Side-chain preferences of an antibody Fv modelled against Arc1

The starting design is an antibody Fv that sits across a largely helical face of Activity-regulated cytoskeleton associated protein 1 (Arc1), or the portion of it given here. All structures and outcomes described are computed predictions, and none is an experimental measurement.

Target sequence: SGSGKPAYQIYMEFFQNKQDDHDPIDTFVIQKRALLAQLPSGRHDEETELDLLFGLLNIKYRKHISRHSVHTFKDLLEQGRIIEHNNQED

Starting design: VH: QVQLQQSAAELARPGASVKMSCKASGYTFTNAYMHWIKQRPGQGLEWIGYINPKTGIIEYNQKFRDKTTLTADKSSSTAYMQLSSLTSEDSAVYYCARELSERSPLDYWGQGTLVTVSA VL: QAVVTQESALTTSPGETVTLTCRSSTGAVGALYTANWVQEKPDHLFTGLIGGTINRIPGVPARFSGSLIGDKAALTITGAQTEDEAIYFCALTDQLTTVFGGGTKLTVL

Folding the sequences together gives this model.
């Protein structure tokens, strides 16, 4: 529908679930960013969206990816995909 | 102030390879992504891929994965694209374009490098 | 692979407001894709206008704005000028990959 949720409800849904052990980083990021896209336009810049999302990442990513090394979602996805590839080789 | 200077036009035979360059100035080369785009007459624009000069990590359009090789030289602030196994379909103008951030993608473009493949 | 569709041509007059649209065959802009707008002027002169669907790139005139209309991206030129006659490409980005539309030729008479 065209009716929008209030911002507080979008944030509640956003923070409700962390990334599950089997949830690929691409899927997790697109789902969470789709929620943030329902907010009023321009509410958050990319750094802020990264701040909101980073703590929700599964520990297997967070222990190897420094938040300070990531300035864009491209940075995050690149590093996350490398972690997934390395885990598959194990 | 931001400038992307591309290398001169190339004339090549089928089956050969060409390597073109895109020299960046006016910004910190490793702080932005470099995209490559193909323009054939009447075909519009095709995205080839990008390289992250900081890491060397590349994302290709699948169509171009076996055709192109993207590299970057941090010390000279230059991105490179090599086209291999040339055919007449590779005749086009090729552009480099900078992405500073998600909010400023493809903001500055090079002047283009014409590649002509003829027998 | 997604097909990105734009109007092939539009005509406007100086001072008028014109809106160009951009849609994907595989999903809504804003949910799955961000939209970027690029201007091509004669002799292959390309410049970026809009990134992240709504963000005017620094240095771009204020008459250019990006927005969503339903599931499409839109580029609006408010008070078109004769120098705005150009080809406008939409580029839709699905995380790391980008697909260009066919471009819209804007004529300003």
């Amino acid at each position: 529908s065209g009716s929008g949720k209030p911002a507080y409800q979008i944030y509640m849904e956003f923070f409700q679930n962390k990334q599950d052990d089997h949830d690929p980083i691409d899927t997790f990021v697109i789902q969470k960013r789709a929620l943030l896209a329902q907010l009023p336009s321009g509410r958050h810049d990319e750094e802020t969206e990264l701040d909101l999302l980073f703590g929700l990442l599964n520990i297997k990513y967070r222990k190897h990816i420094s938040r300070h090394s990531v300035h864009t979602f491209k940075d995050l996805l690149e590093q996350g995909r490398i972690i997934e590839h390395n885990n598959q080789e194990d | 102030q931001v400038q992307l200077q591309q290398s001169a036009a190339e004339l090549a035979r089928p089956g050969a390879s060409v390597k073109m360059s895109c020299k960046a100035s006016g910004y910190t080369f490793t702080n932005a992504y470099m995209h490559w785009i193909k323009q054939r007459p009447g075909q519009g624009l095709e995205w080839i891929g990008y390289i992250n000069p900081k890491t060397g990590i590349i994302e290709y359009n699948q169509k171009f994965r076996d055709k192109t090789t993207l590299t970057a030289d941090k010390s000279s602030s230059t991105a490179y694209m090599q086209l291999s196994s040339l055919t007449s379909e590779d005749s086009a103008v090729y552009y480099c374009a900078r992405e500073l951030s998600e909010r400023s993608p493809l903001d500055y473009w090079g002047q283009g490098t014409l590649v002509t493949v003829s027998a | 692979q997604a097909v990105v569709t734009q109007e092939s041509a539009l005509t406007t007059s100086p001072g008028e407001t014109v809106t160009l649209t951009c849609r994907s065959s595989t999903g809504a802009v804003g949910a799955l894709y961000t939209a970027n707008w690029v201007q091509e002027k004669p002799d292959h002169l390309f410049t970026g206008l809009i990134g992240g669907t709504i963000n005017r790139i620094p240095g771009v005139p204020a008459r250019f704005s990006g927005s969503l209309i339903g599931d499409k991206a839109a580029l609006t030129i408010t008070g078109a000028q004769t120098e705005d006659e150009a080809i406008y490409f939409c580029a839709l980005t699905d995380q790391l990959t980008t697909v260009f539309g066919g471009g819209t030729k804007l004529t300003v008479l």

Numbering is sequential along each chain. Binder residues are marked heavy-chain or light-chain, and unmarked residues belong to the target.

Heavy-chain Y33 and Y50 lie against target K74, which forms a salt bridge with heavy-chain E99. The heavy-chain CDR2 loop meets E78, R81 and I82, with heavy-chain E59 pairing with R81, while the heavy-chain CDR3 loop reaches R33 and the stretch from H44 to E46. Light-chain Q95 and L96 share L77, and light-chain I54 touches S41. Each candidate is made from the best design so far, the incumbent, and compared with it.

The first candidate combines heavy-chain R103->F with light-chain L32->D and D94->G, and its predicted binding is weaker. Heavy-chain R103 hydrogen-bonds to the H44 backbone and rests against D45, a polar setting that may suit phenylalanine poorly. Neither light-chain residue has a steady contact to lose, but the candidate yields no reliable pose and the cause remains open.

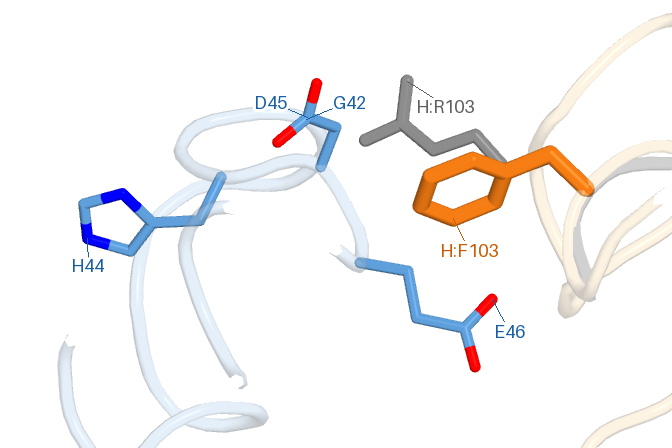
Heavy-chain R103->F overlaid on the earlier pose near H44 and D45, with the old side chain gray, the new one orange and target residues blue. Throughout, dashed lines are the polar contacts of just the one model drawn; the text counts only contacts that most of the models share.

With heavy-chain Y33->R and light-chain Q95->L, predicted affinity is about level, so the incumbent stays. The arginine trades hydrogen bonds to T72 and D75 for salt bridges with D75 and E78, but brings positive charge close to K74. The leucine gives up D26 and I30, lies against R33, F73 and L77, and keeps the backbone hydrogen bond to K74. Peripheral packing on D45 and S41 is lost, and the gains and losses plausibly cancel.

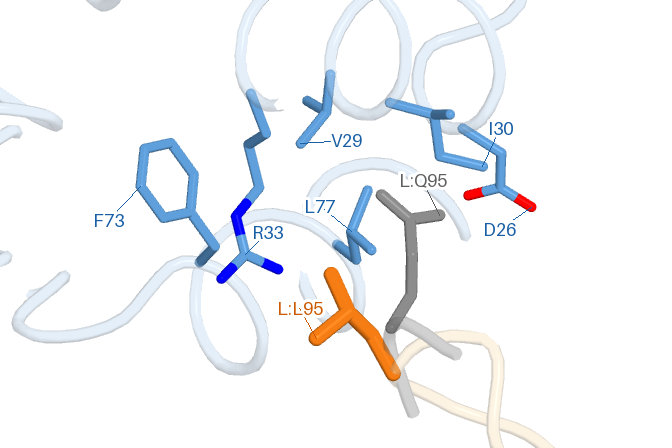
Light-chain Q95->L among D26, I30, R33, F73 and L77.

Heavy-chain I57->V comes out far behind in the prediction. The isoleucine covers E78 and I82 on one helix, and valine is just one carbon smaller. No dependable pose results, which suggests that this packing needs the longer reach.

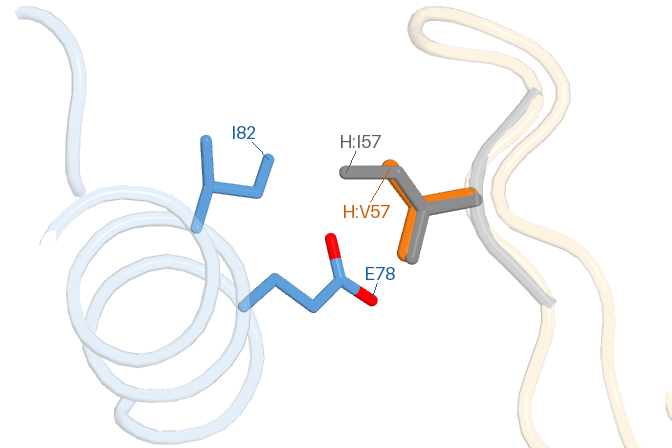
Heavy-chain I57->V overlaid on the earlier pose beside E78 and I82.

The heavy-chain substitutions N52->K, T55->R and E99->Y together greatly underperform in silico. The asparagine hydrogen-bonds to E78, the threonine grazes it, and the glutamate pairs with K74. Positive charges near E78 might seem complementary, but they need room, and tyrosine cannot replace the salt bridge. The placement becomes uncertain, and the three effects cannot be separated.

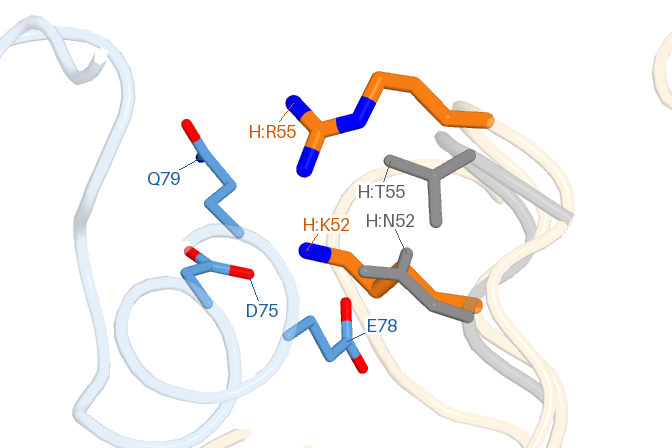
Heavy-chain T55->R and N52->K overlaid on the earlier pose near D75, E78 and Q79.

Pairing heavy-chain N52->D with light-chain L32->K is predicted to diminish binding sharply. Aspartate keeps the shape of asparagine but replaces a hydrogen-bond donor with a negative charge beside E78. Repulsion could explain why no clear pose emerges, although the lysine, at a site without steady contact, may contribute.

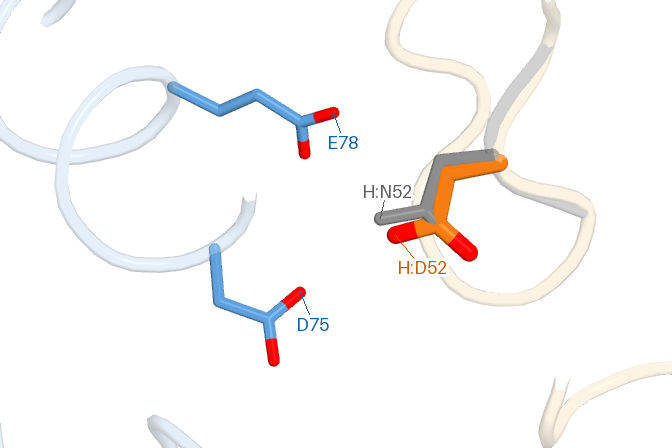
Heavy-chain N52->D overlaid on the earlier pose next to D75 and E78.

Heavy-chain S101->N comes out ahead in the prediction and becomes the incumbent. The serine has no steady contact, whereas the longer asparagine just brushes E46, and heavy-chain R103 loses its packing on D45. An amide is a reasonable neighbour for a carboxylate, but so faint a contact hardly explains the gain.

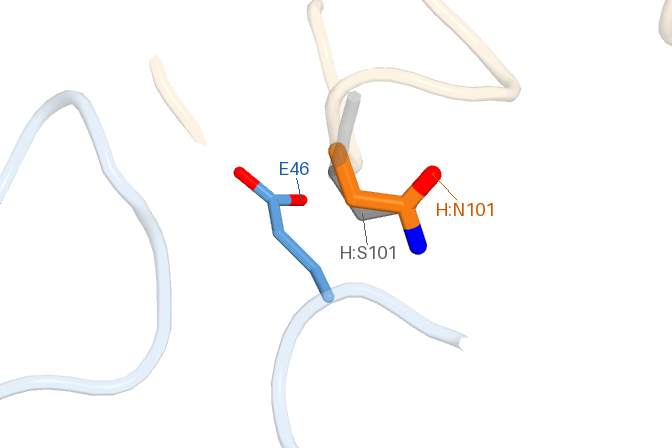
Heavy-chain S101->N beside E46.

Predicted affinity falls steeply with heavy-chain Y33->S. The tyrosine hydrogen-bonds to T72 and D75 while its ring lies along K74. Serine retains a hydroxyl but probably cannot span that distance, and its pose is unresolved. Since arginine was tolerated here in a paired change, length and polarity may matter more than the ring.

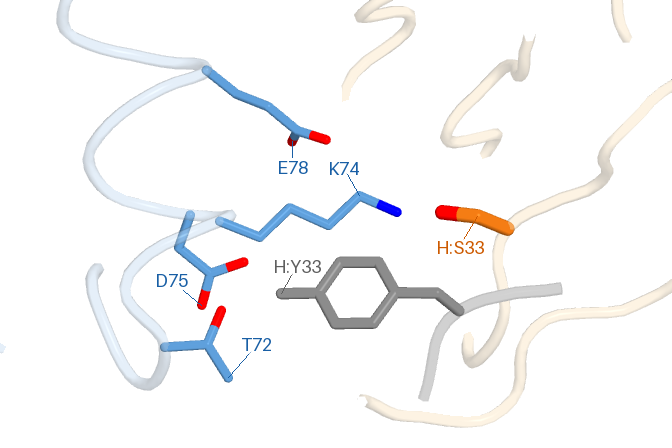
Heavy-chain Y33->S with T72, K74, D75 and E78.

Heavy-chain P105->Q with light-chain A31->V and I54->F outperforms the incumbent in silico, and all three are carried forward. The glutamine newly grazes K74, the valine remains without steady contact, and the phenylalanine rests on S41 as isoleucine did. Heavy-chain Y33 gains a hydrogen bond to the D75 backbone, and heavy-chain R103 returns to D45. The interface may simply settle better, but no one substitution can be credited.

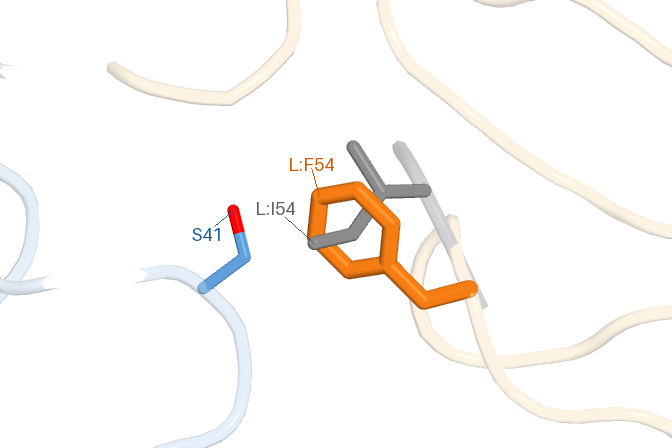
Light-chain I54->F beside S41.

Heavy-chain I57->V is tried again on this new background, and predicted binding is much weaker. Shortening the side chain over E78 and I82 once more leaves no trustworthy pose, strengthening the inference that a close fit matters here.

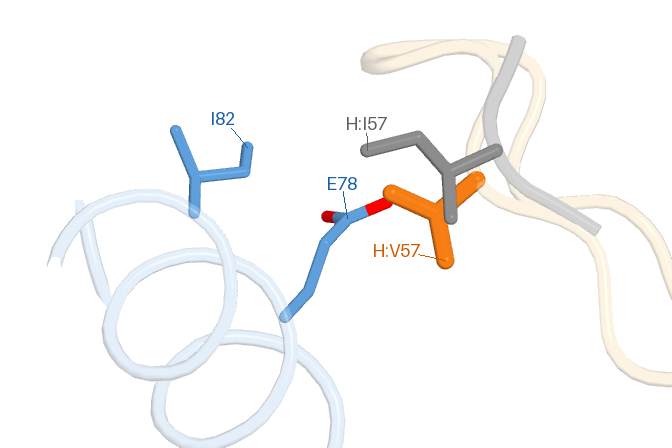
Heavy-chain I57->V overlaid on the incumbent's pose at E78 and I82.

A candidate bearing heavy-chain N52->F, R103->Q and Q105->E falls far behind in the prediction. Phenylalanine cannot donate the asparagine's hydrogen bond to E78, and glutamine removes the positive charge lying against D45. The new glutamate could in principle attract K74, but without a settled pose the individual effects are unknown.

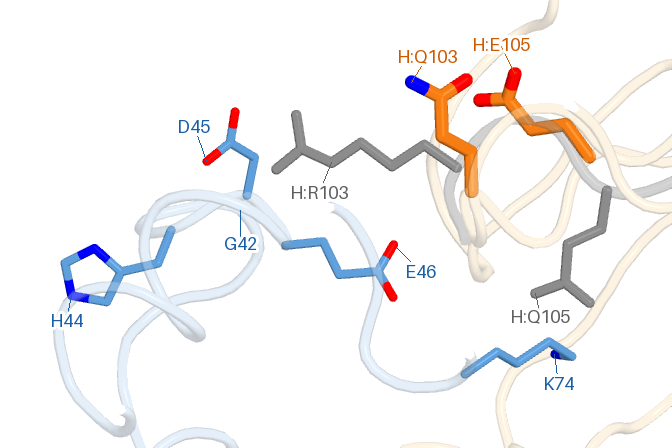
Heavy-chain R103->Q and Q105->E overlaid on the earlier pose near H44, D45, E46 and K74.

For heavy-chain Y50->N, predicted affinity drops a long way. The tyrosine ring lies against K74, and aromatic faces suit both the hydrocarbon stem and the charge of lysine. The small amide offers little such surface, which may be why the complex is no longer placed with confidence.

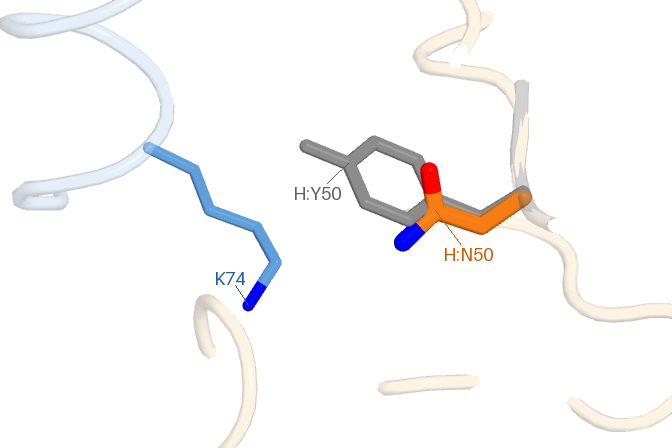
Heavy-chain Y50->N overlaid on the earlier pose beside K74.

Heavy-chain R103->K with light-chain Q95->V and L96->Q underperforms severely in silico. Lysine preserves the charge near D45, but valine cannot make the glutamine's side-chain hydrogen bond to D26. Light-chain L96 fits among K74, L77 and R81, a hydrocarbon-rich site where a polar amide is probably unwelcome. No firm pose is available to distinguish these explanations.

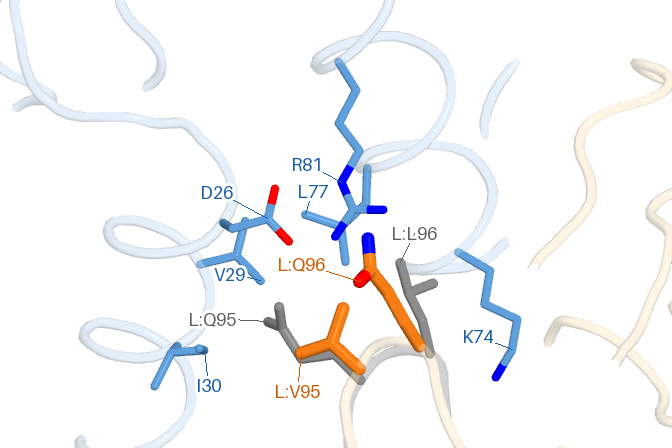
Light-chain Q95->V and L96->Q overlaid on the earlier pose among D26, I30, K74, L77 and R81.

Predicted binding is far weaker with heavy-chain Y50->E and E102->W. The new glutamate forms a salt bridge with K74 in place of ring packing. The tryptophan escapes the old glutamate's like-charge proximity to E46 but forfeits its salt bridge with R33, instead lying against R33, A37, E46, E49 and F73 and hydrogen-bonding to E49. The pose shifts, heavy-chain R103 pairs with E49, and packing on I82, D45 and S41 disappears. The new contacts apparently fail to repay the loss of the original fit.

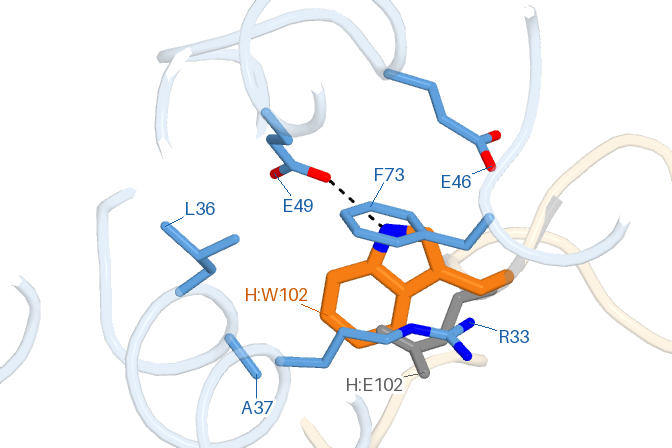
Heavy-chain E102->W near R33, A37, E46, E49 and F73, with the old binder overlaid on the new pose.

The combination of heavy-chain N31->S and light-chain D94->Y is predicted to boost binding, and both enter the incumbent. Neither original residue has a steady contact, nor does the serine, but the tyrosine rests on I30. Light-chain Q95 now hydrogen-bonds to the backbone of D26. Covering a hydrophobic side chain with a ring is a plausible source of the gain, though the tyrosine is not tested alone.

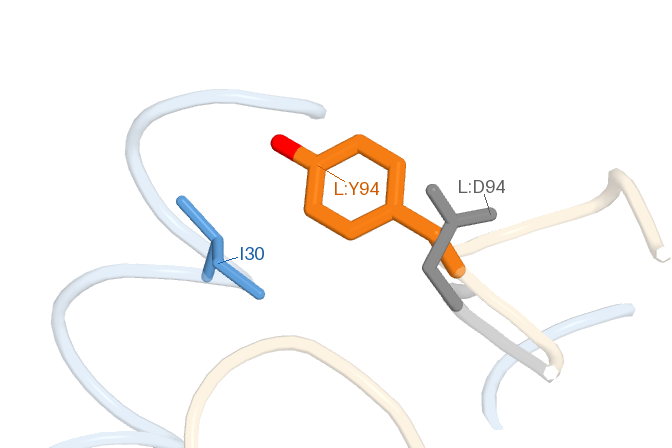
Light-chain D94->Y beside I30.

Heavy-chain N52->H and R103->Y with light-chain L32->F come out well behind in the prediction, by a large margin. Rings replace an amide fitted against E78, an arginine on D45 and a leucine that only skims I30. Crowding or lost polar complementarity could be responsible, but the pose is too uncertain to tell.

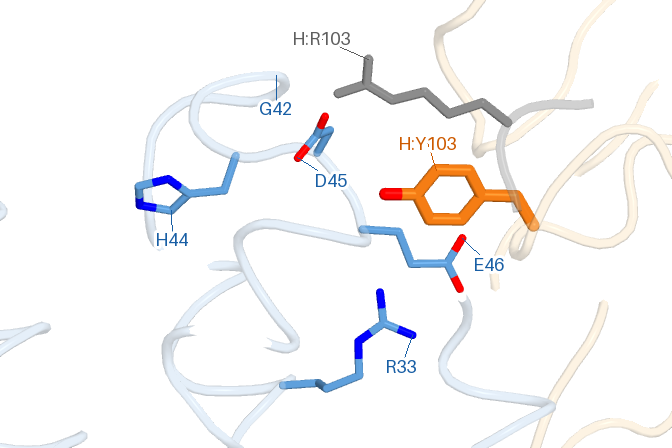
Heavy-chain R103->Y overlaid on the earlier pose near R33, H44, D45 and E46.

Heavy-chain E99->W lowers predicted affinity drastically. The glutamate both lies against K74 and pairs with its charge. Tryptophan removes the salt bridge and adds bulk where rings already flank the lysine, and either effect could account for the lack of a credible pose.

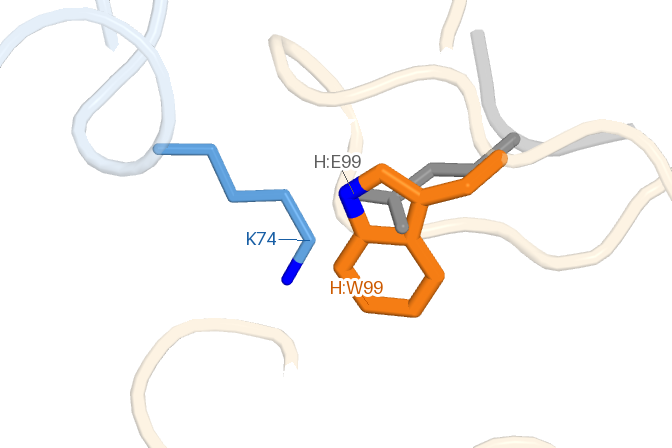
Heavy-chain E99->W overlaid on the earlier pose beside K74.

With heavy-chain Y33->F, Y50->L and K54->R, predicted binding is much weaker. The phenylalanine lacks the hydroxyl that bonds to T72 and D75, and the leucine lacks both the ring against K74 and the hydroxyl that reaches E78. Arginine could preserve the lysine's salt bridge with D75, so the tyrosine losses seem the likelier cause, although no reliable pose confirms this.

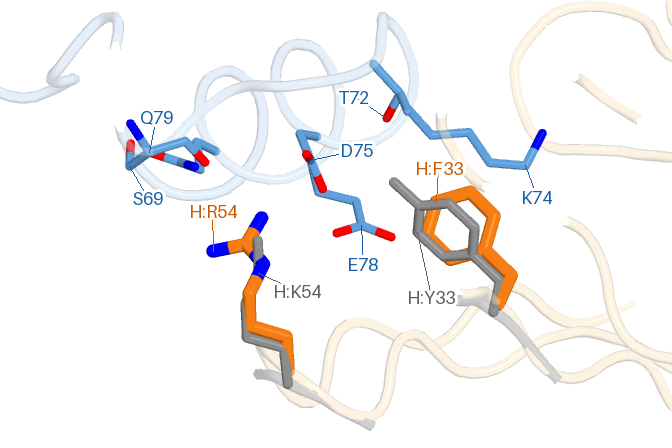
Heavy-chain Y33->F and K54->R overlaid on the earlier pose near T72, K74, D75 and E78.

Light-chain Q95->Y and L96->W strongly underperform in silico. The original pair fits around L77, with the glutamine bonding to the D26 and K74 region and the leucine reaching R81. Two large rings may overfill this space, though the ill-defined pose leaves that unproven.

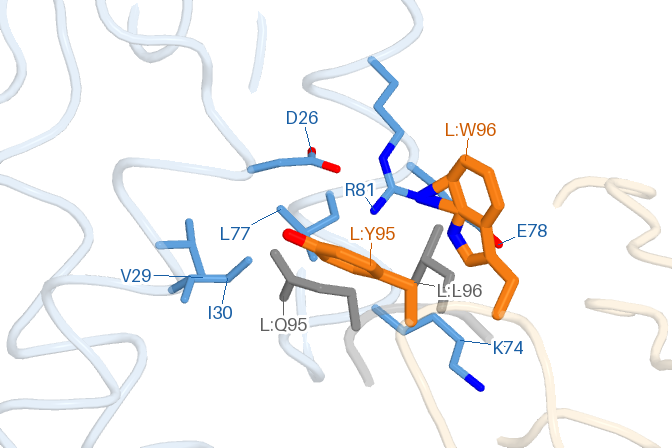
Light-chain Q95->Y and L96->W among D26, I30, K74, L77 and R81.

The best design overall carries heavy-chain N31->S, S101->N and P105->Q with light-chain A31->V, I54->F and D94->Y. It comes out far ahead of the start in the prediction, and its interface is modelled with confidence.

Final design: VH: QVQLQQSAAELARPGASVKMSCKASGYTFTSAYMHWIKQRPGQGLEWIGYINPKTGIIEYNQKFRDKTTLTADKSSSTAYMQLSSLTSEDSAVYYCARELNERSQLDYWGQGTLVTVSA VL: QAVVTQESALTTSPGETVTLTCRSSTGAVGVLYTANWVQEKPDHLFTGLIGGTFNRIPGVPARFSGSLIGDKAALTITGAQTEDEAIYFCALTYQLTTVFGGGTKLTVL

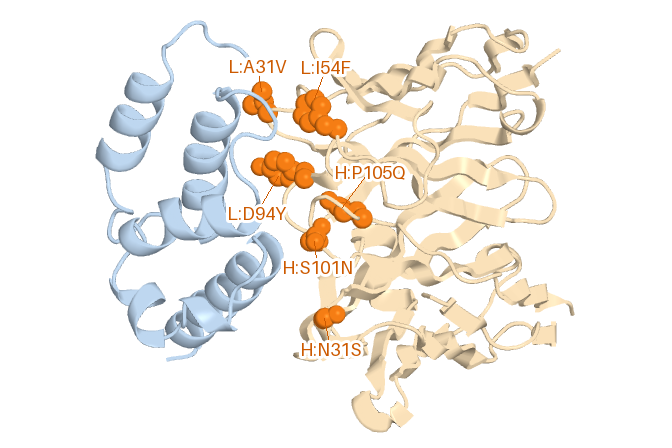
The whole final complex, with the target pale blue, the binder pale orange and side chains that differ from the start as orange spheres.

The predictions favor a binder that encloses K74 with an acid at heavy-chain 99, a tyrosine at heavy-chain 50 and a long polar side chain at heavy-chain 33 that also reaches D75. Along the same helix, they favor isoleucine at heavy-chain 57 over E78 and I82 and, on less direct evidence, a small neutral donor at heavy-chain 52 and medium-sized side chains at light-chain 95 and 96 around L77. The best design also retains salt bridges from heavy-chain K54, E59 and E102 to D75, R81 and R33, along with heavy-chain R103 against D45.

Predicted gains come from positions with little initial contact, including an amide near E46 and, within combined changes, aromatic rings against I30 and S41. The predictions disfavor shortening heavy-chain 33, 50 or 57 and replacing the acidic partner of K74 with a ring, and they suggest avoiding negative charge beside E78 and extra bulk around L77.